The target is a bacterial VOC domain-containing protein. The modelled binding site spans several strands, a helical stretch and neighbouring loops, including the C-terminal tail, and mixes hydrophobic side chains with a few charged ones.

Target sequence: MIQRQIVQNAYVVNDVFQSALRMVDLIGAGPFFVLEHIALSECLYRGKQVHFDHTSAYGQCGPIMIELVQQNNDAPSAFRDMYAPGEEGLHHVASFVDDFDAEVARYAALGFEAANLATTTGGTRFAYIDTTSLLGHMVEFYEDDQGVRDFYAMVAAAAVDWDGSDPVRVLG

The binder is a nanobody (VHH), with this starting sequence: QVQLQESGGGLVQPGGSLRLSCAASGDISSINLRGWYRQSPGKQRELVATIIRYVAFDHVYSVKGRFTISRENAKNAWYLQMNSLKPEDTGVYYCHAFRGLFDMSWGQGTQVTVSS

Modelled complex:
């Protein structure tokens, strides 16, 4: 049995800065790193090219990274499939996958289609699979590469013996 | 792409000092975070210090007050000043740069050895 280890919980939020501070206070997650207007070389919404503009904050909580996603524009997206502007909530859990195309196809064969397929400017592919009818939330996975592993390791490393200072750090 | 090269490593006695330098070339305008990791023999890499714009963050409690990260825009470089060195600081030191989501660059590493 192949286990898809969950490495991230992610939430749709109205304001990443306010929500990051709440997560620090509520569950001690952090410090949070904010990436504004994340650049993607490709983003498909249910097979159609879209311009998806979002800002995310990433902070560790124990073995799990917390992501807070703020959609900045009106593009259709996996996030707007679940939450209208102004609404917040749990959106997805995430894992790494060795064979990205095979995993997309596996979910499709089970009746769960990708709501978004995207590629970062660095070439890392990721997908949001619409599992909401079964799970109440979506499933994300990244093509497993050193870049995604390094990012996760950096966010986790920042939380080691963290004293709560400078809880929200804007990267750009 | 960004290329990173470390310098300034070497052998030093306990209590001594070293200054590591990281020189960056290529698409340097895209770098959002600059930092230093270290790896002791038989251990995993650990994040030592980062600098975002001009704000420095220490990540290893045992080096607090002894190591200082700084940057120099005119030379596209950043530094790790290491004072009061101890044998446990021995390891390979890597500079790193973060340019965007899942996009980190690394130098090849410079050896620091603290022994009498």

All structures and substitution effects are computed rather than measured. Numbering is sequential along each chain and follows no antibody scheme. Each trial modifies the baseline, the best design so far, and is compared with it.

Trial 1 makes L101F in CDR3, where the leucine rests against target L35, I38, Y58 and F151. In this binder, the substitution reduces predicted binding and is dropped. The phenylalanine keeps target L35 and I38 and reaches A39, but loses Y58 and F151, suggesting that the larger ring cannot settle where leucine does.

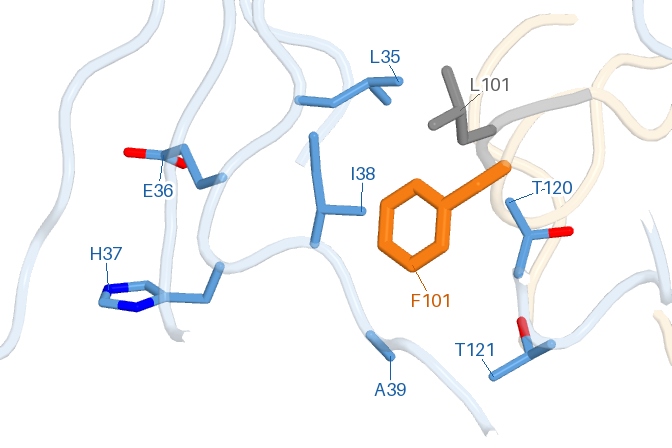
L101F beside target L35, I38 and A39, with the old side chain gray, the new one orange and target residues blue. Throughout, dashed lines are the polar contacts of just the one model drawn; the discussion ignores those that don't recur across predictions.

Trial 2 combines N32A in CDR1, I52M in CDR2 and F102Y in CDR3. Binder N32 and I52 touch target L171, while F102 sits among target T120, T124, Y142, G147, V148 and F151. The combination hurts computed binding severely, and the baseline stands. No reliable pose emerges. The added hydroxyl may suit the F102 pocket poorly, but its effect is not isolated.

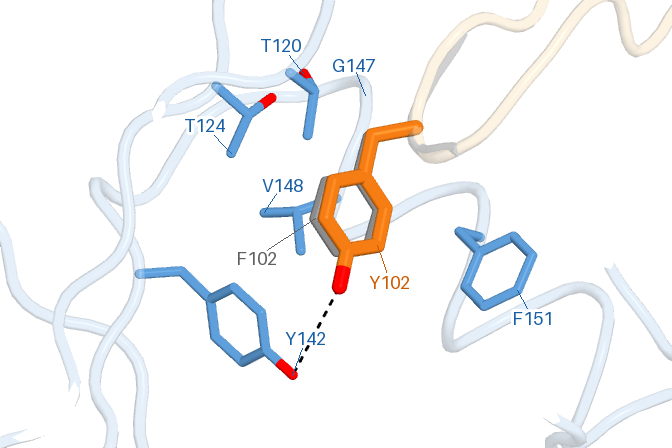
F102Y among target T120, T124, Y142, V148 and F151.

Trial 3 alters CDR2 with I52P, F57L and H59Q. The isoleucine contacts target L171, the phenylalanine target D166 and R169, and the histidine target A158. The set leaves a much weaker predicted binder and is discarded. The variant cannot be placed with confidence. Proline could distort the CDR2 backbone, although either other substitution may contribute.

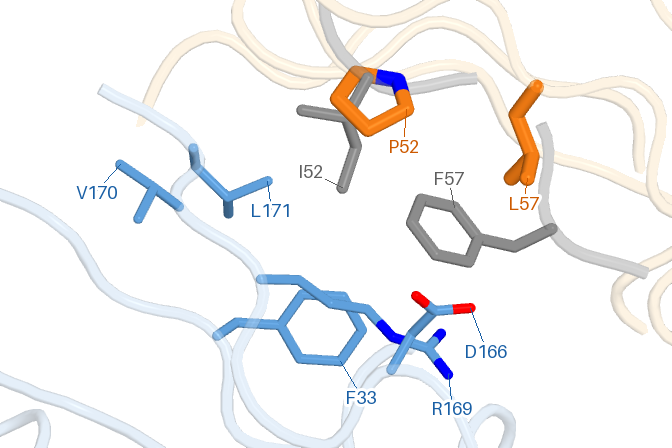
I52P and F57L laid onto the earlier design's pose, near target D166, R169 and L171.

Trial 4 introduces L33N in CDR1, replacing a leucine that lies against target M154 and L171. In silico, this looks like a large downgrade, so leucine stays. The asparagine retains only target L171, and the pose shifts. Binder M104 gains target F151, but binder N32, L47 and F57 lose target L171, A157 and D166, respectively. A hydrophobic side chain here probably helps seat the whole nanobody.

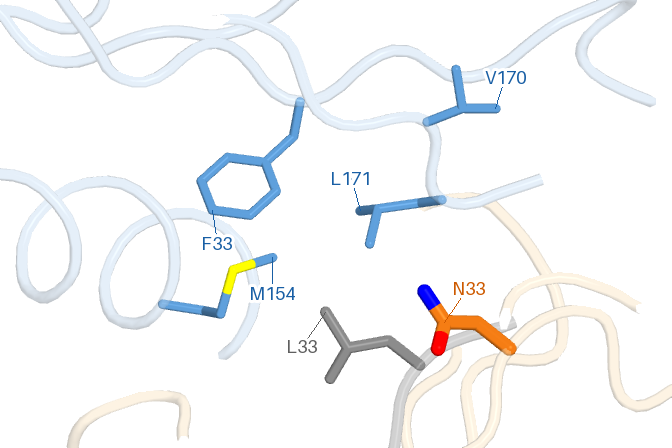
L33N near target F33, M154 and L171.

Trial 5 makes F57Q, removing the ring that meets target D166 and R169. The substitution lowers predicted affinity and is not kept. Glutamine hydrogen-bonds to target D166 and still touches R169, but binder H59 parts from target A158. The new bond apparently does not make up for the ring's packing.

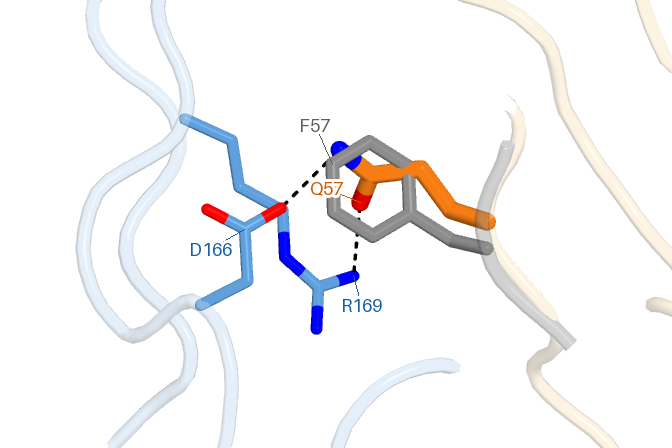
F57Q beside target D166 and R169.

Trial 6 replaces the same ring, next to target D166 and R169, through F57W. This neither clearly helps nor hurts computed binding, and the baseline is unchanged. Tryptophan preserves the packing and adds a hydrogen bond to target D166. Set beside glutamine, it suggests that aromatic surface matters more here than the bond alone.

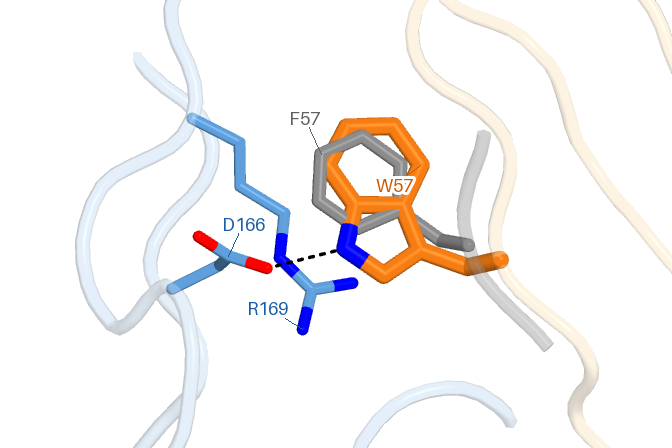
F57W beside target D166 and R169.

Trial 7 combines R53F, F57V and L101V. Binder R53, in CDR2, has no persistent contact; F57 touches target D166 and R169, and L101 touches target L35, I38, Y58 and F151. The result is a far weaker binder by prediction and is set aside. No dependable pose is available. The shorter valines plausibly leave gaps at both patches, but the individual effects are unresolved.

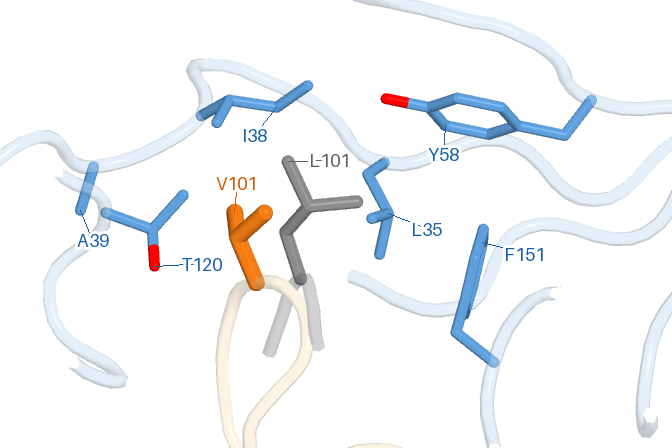
L101V near target L35, I38, Y58 and F151.

Trial 8 makes N32K, I52V and F57I, changing the asparagine and isoleucine at target L171 and the ring at target D166 and R169. In silico, the set looks like a downgrade and is not adopted. Binder K32 maintains contact with target L171, V52 only grazes target V170 and L171, and I57 holds target R169 without D166. Thinner CDR2 packing is a likely cause.

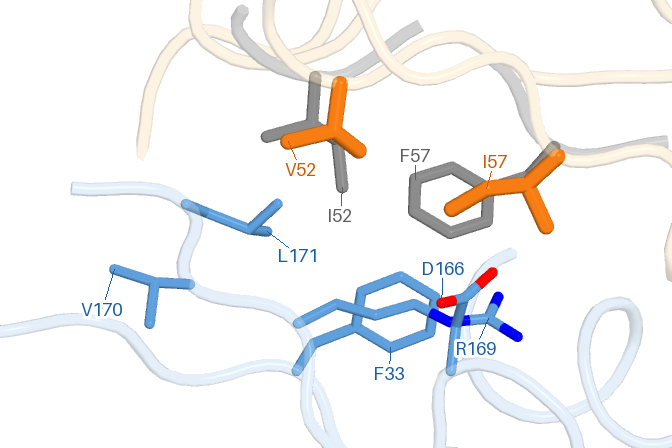
I52V and F57I near target D166, R169, V170 and L171.

Trial 9 changes CDR3 with F98Y, L101K and F102H. Binder F98 contacts target L35, F151 and L171, while the leucine and the other phenylalanine occupy their patches around target F151. Together, the substitutions sharply reduce predicted binding and are rejected. The pose is too uncertain to assign contacts. Added charge and polarity probably suit this largely hydrophobic surface poorly.

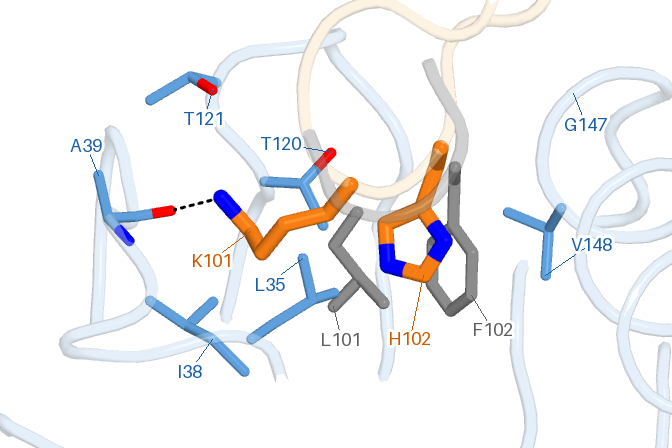
F102H and L101K near target L35, I38, T120 and V148.

Trial 10 tests F102L alone, in the pocket formed by target T120, T124, Y142, G147, V148 and F151. It hurts modelled binding greatly, so phenylalanine remains. Leucine loses only target G147, which hardly explains so large an effect. The broad, flat ring may fill the pocket more completely.

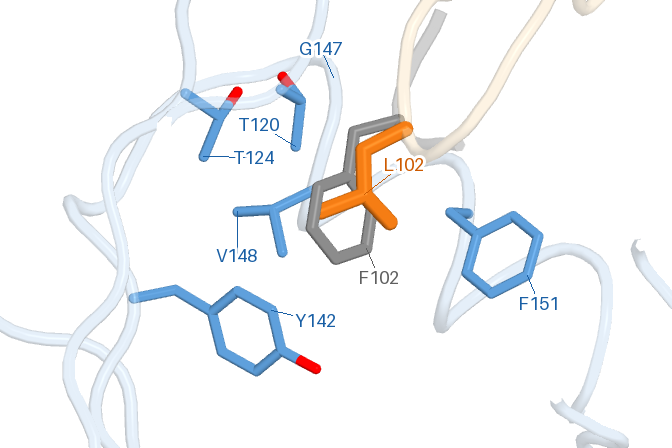
F102L among target T120, T124, Y142, G147, V148 and F151.

Trial 11 makes L33E at the leucine touching target M154 and L171. This leaves a weaker predicted binder, and the baseline holds. Like asparagine, glutamate keeps target L171 and loses M154, consistent with a preference for nonpolar packing. Its longer aliphatic stem may account for the milder penalty.

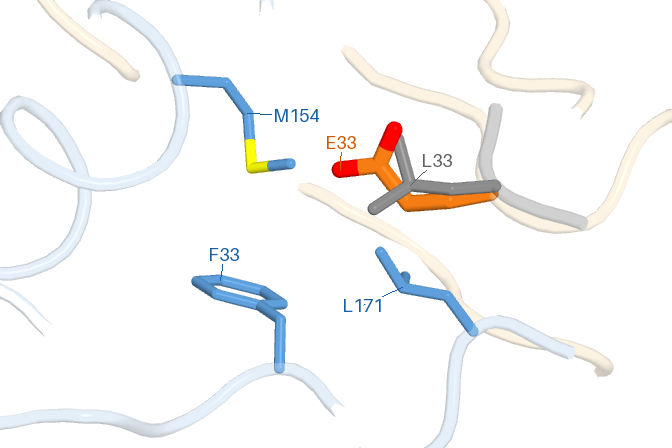
L33E near target F33, M154 and L171.

Trial 12 combines N32K, F57Y and M104N. The asparagine touches target L171, the phenylalanine target D166 and R169, and the CDR3 methionine target D150 and M154. In silico, this looks like an upgrade, and all three substitutions enter the baseline. Binder K32 reaches target L35 and G172 as well as L171. Binder Y57 preserves the ring's contacts and hydrogen-bonds to target D166, whereas N104 merely brushes target G147 and D150. Lysine's reach and tyrosine's hydroxyl may both help, but neither is isolated: N32K also appears in the unfavorable trial 8, and tryptophan forms a similar bond without a clear gain.

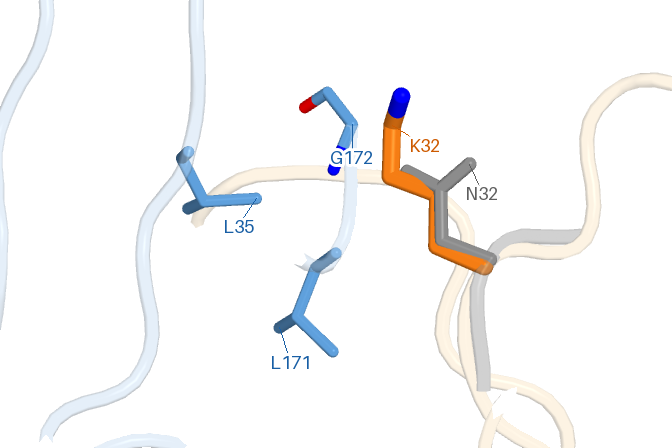
N32K beside target L35, L171 and G172.

Trial 13 makes R53K and Y54D in CDR2 and R99L in CDR3. In the current baseline, binder R53 hydrogen-bonds to the backbone of target V170, while Y54 and R99 have no lasting target contact. The substitutions boost predicted binding and are carried forward. None of the new side chains engages the target consistently, so the contacts do not explain the gain. An indirect effect through loop shape or reduced positive charge is possible.

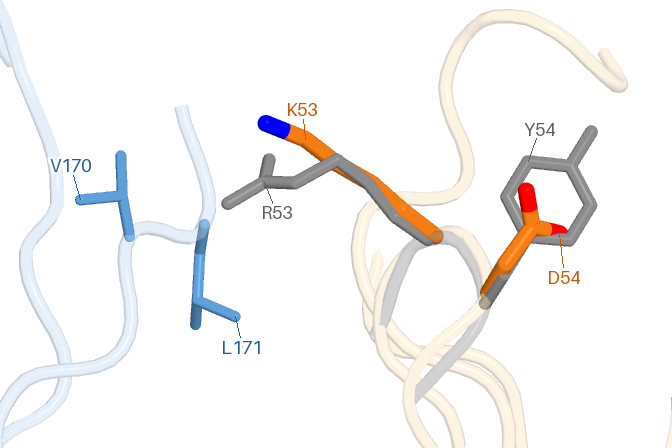
R53K and Y54D near target V170 and L171.

Trial 14 combines I52L, Y57E and F98K. Binder I52 now contacts target F33, R169 and L171; Y57 engages target D166 and R169; and F98 meets target L35, F151, M154 and L171. The set hurts computed binding severely and is dropped. Binder L52 loses target F33, E57 makes no stable contact, and K98 retains only target F151. Likely costs include the lost ring at position 57, repulsion from target D166 and a lysine charge in hydrophobic surroundings.

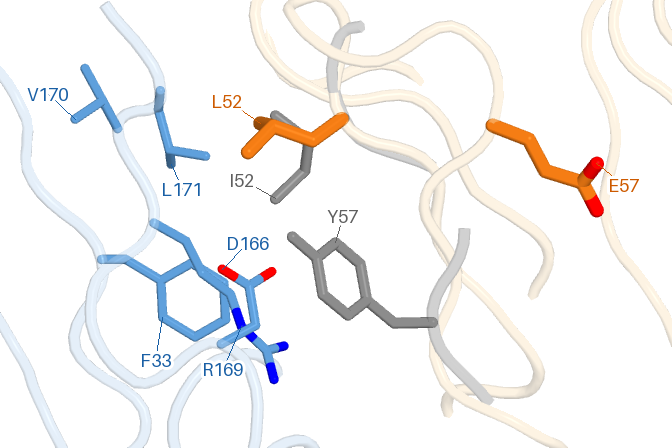
I52L and Y57E near target F33, D166, R169 and L171.

Trial 15 makes F98L, replacing the ring that lies against target L35, F151, M154 and L171. This leaves a stronger predicted binder, which becomes the baseline. The leucine touches only target F151, and binder F102 loses target G147. However, binder K32 gains contact with target L35 and a backbone-to-backbone hydrogen bond with G172, and binder L33 reaches target F33. The smaller, still nonpolar side chain may let CDR1 settle closer.

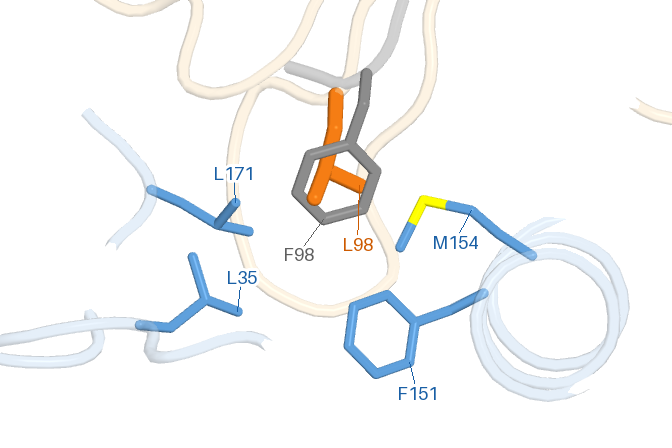
F98L near target L35, F151, M154 and L171.

The best design overall carries N32K, R53K, Y54D, F57Y, F98L, R99L and M104N. It is predicted to bind far better than the starting nanobody, and its interface is modelled with confidence.

Final sequence: QVQLQESGGGLVQPGGSLRLSCAASGDISSIKLRGWYRQSPGKQRELVATIIKDVAYDHVYSVKGRFTISRENAKNAWYLQMNSLKPEDTGVYYCHALLGLFDNSWGQGTQVTVSS

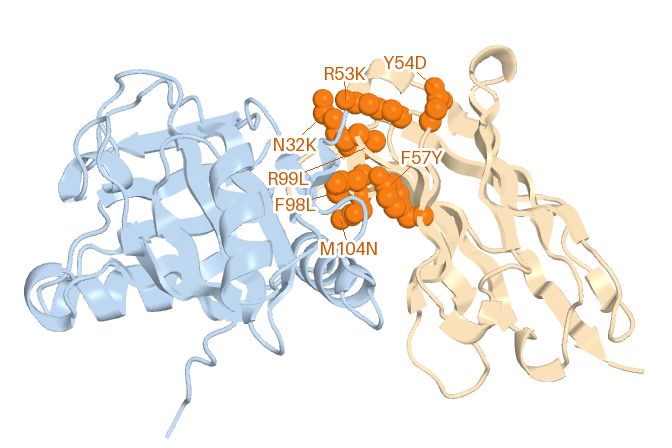
The final complex, with the target pale blue, the binder pale orange and side chains that differ from the start as orange spheres.

For this target, the predictions favor a hydrophobic CDR3 core around target F151, with leucine at binder positions 98 and 101 and phenylalanine at 102. They also favor binder L33 against target F33, M154 and L171, and an aromatic residue at binder position 57 against target D166 and R169. Binder K32 and I52 cover the target's tail, although neither position is tested alone. At the rim of the final model, binder R45 forms a salt bridge and W106 a hydrogen bond with target D150, while binder N104 hydrogen-bonds to the backbone of target G147.

The predictions argue against polar or acidic residues at binder position 33, removing the ring at 57 or 102, and enlarging 101 to phenylalanine. Combinations that put lysine into the CDR3 core also fare poorly. The favored design fits the size of each nonpolar side chain to its pocket and keeps polar contacts at the edge.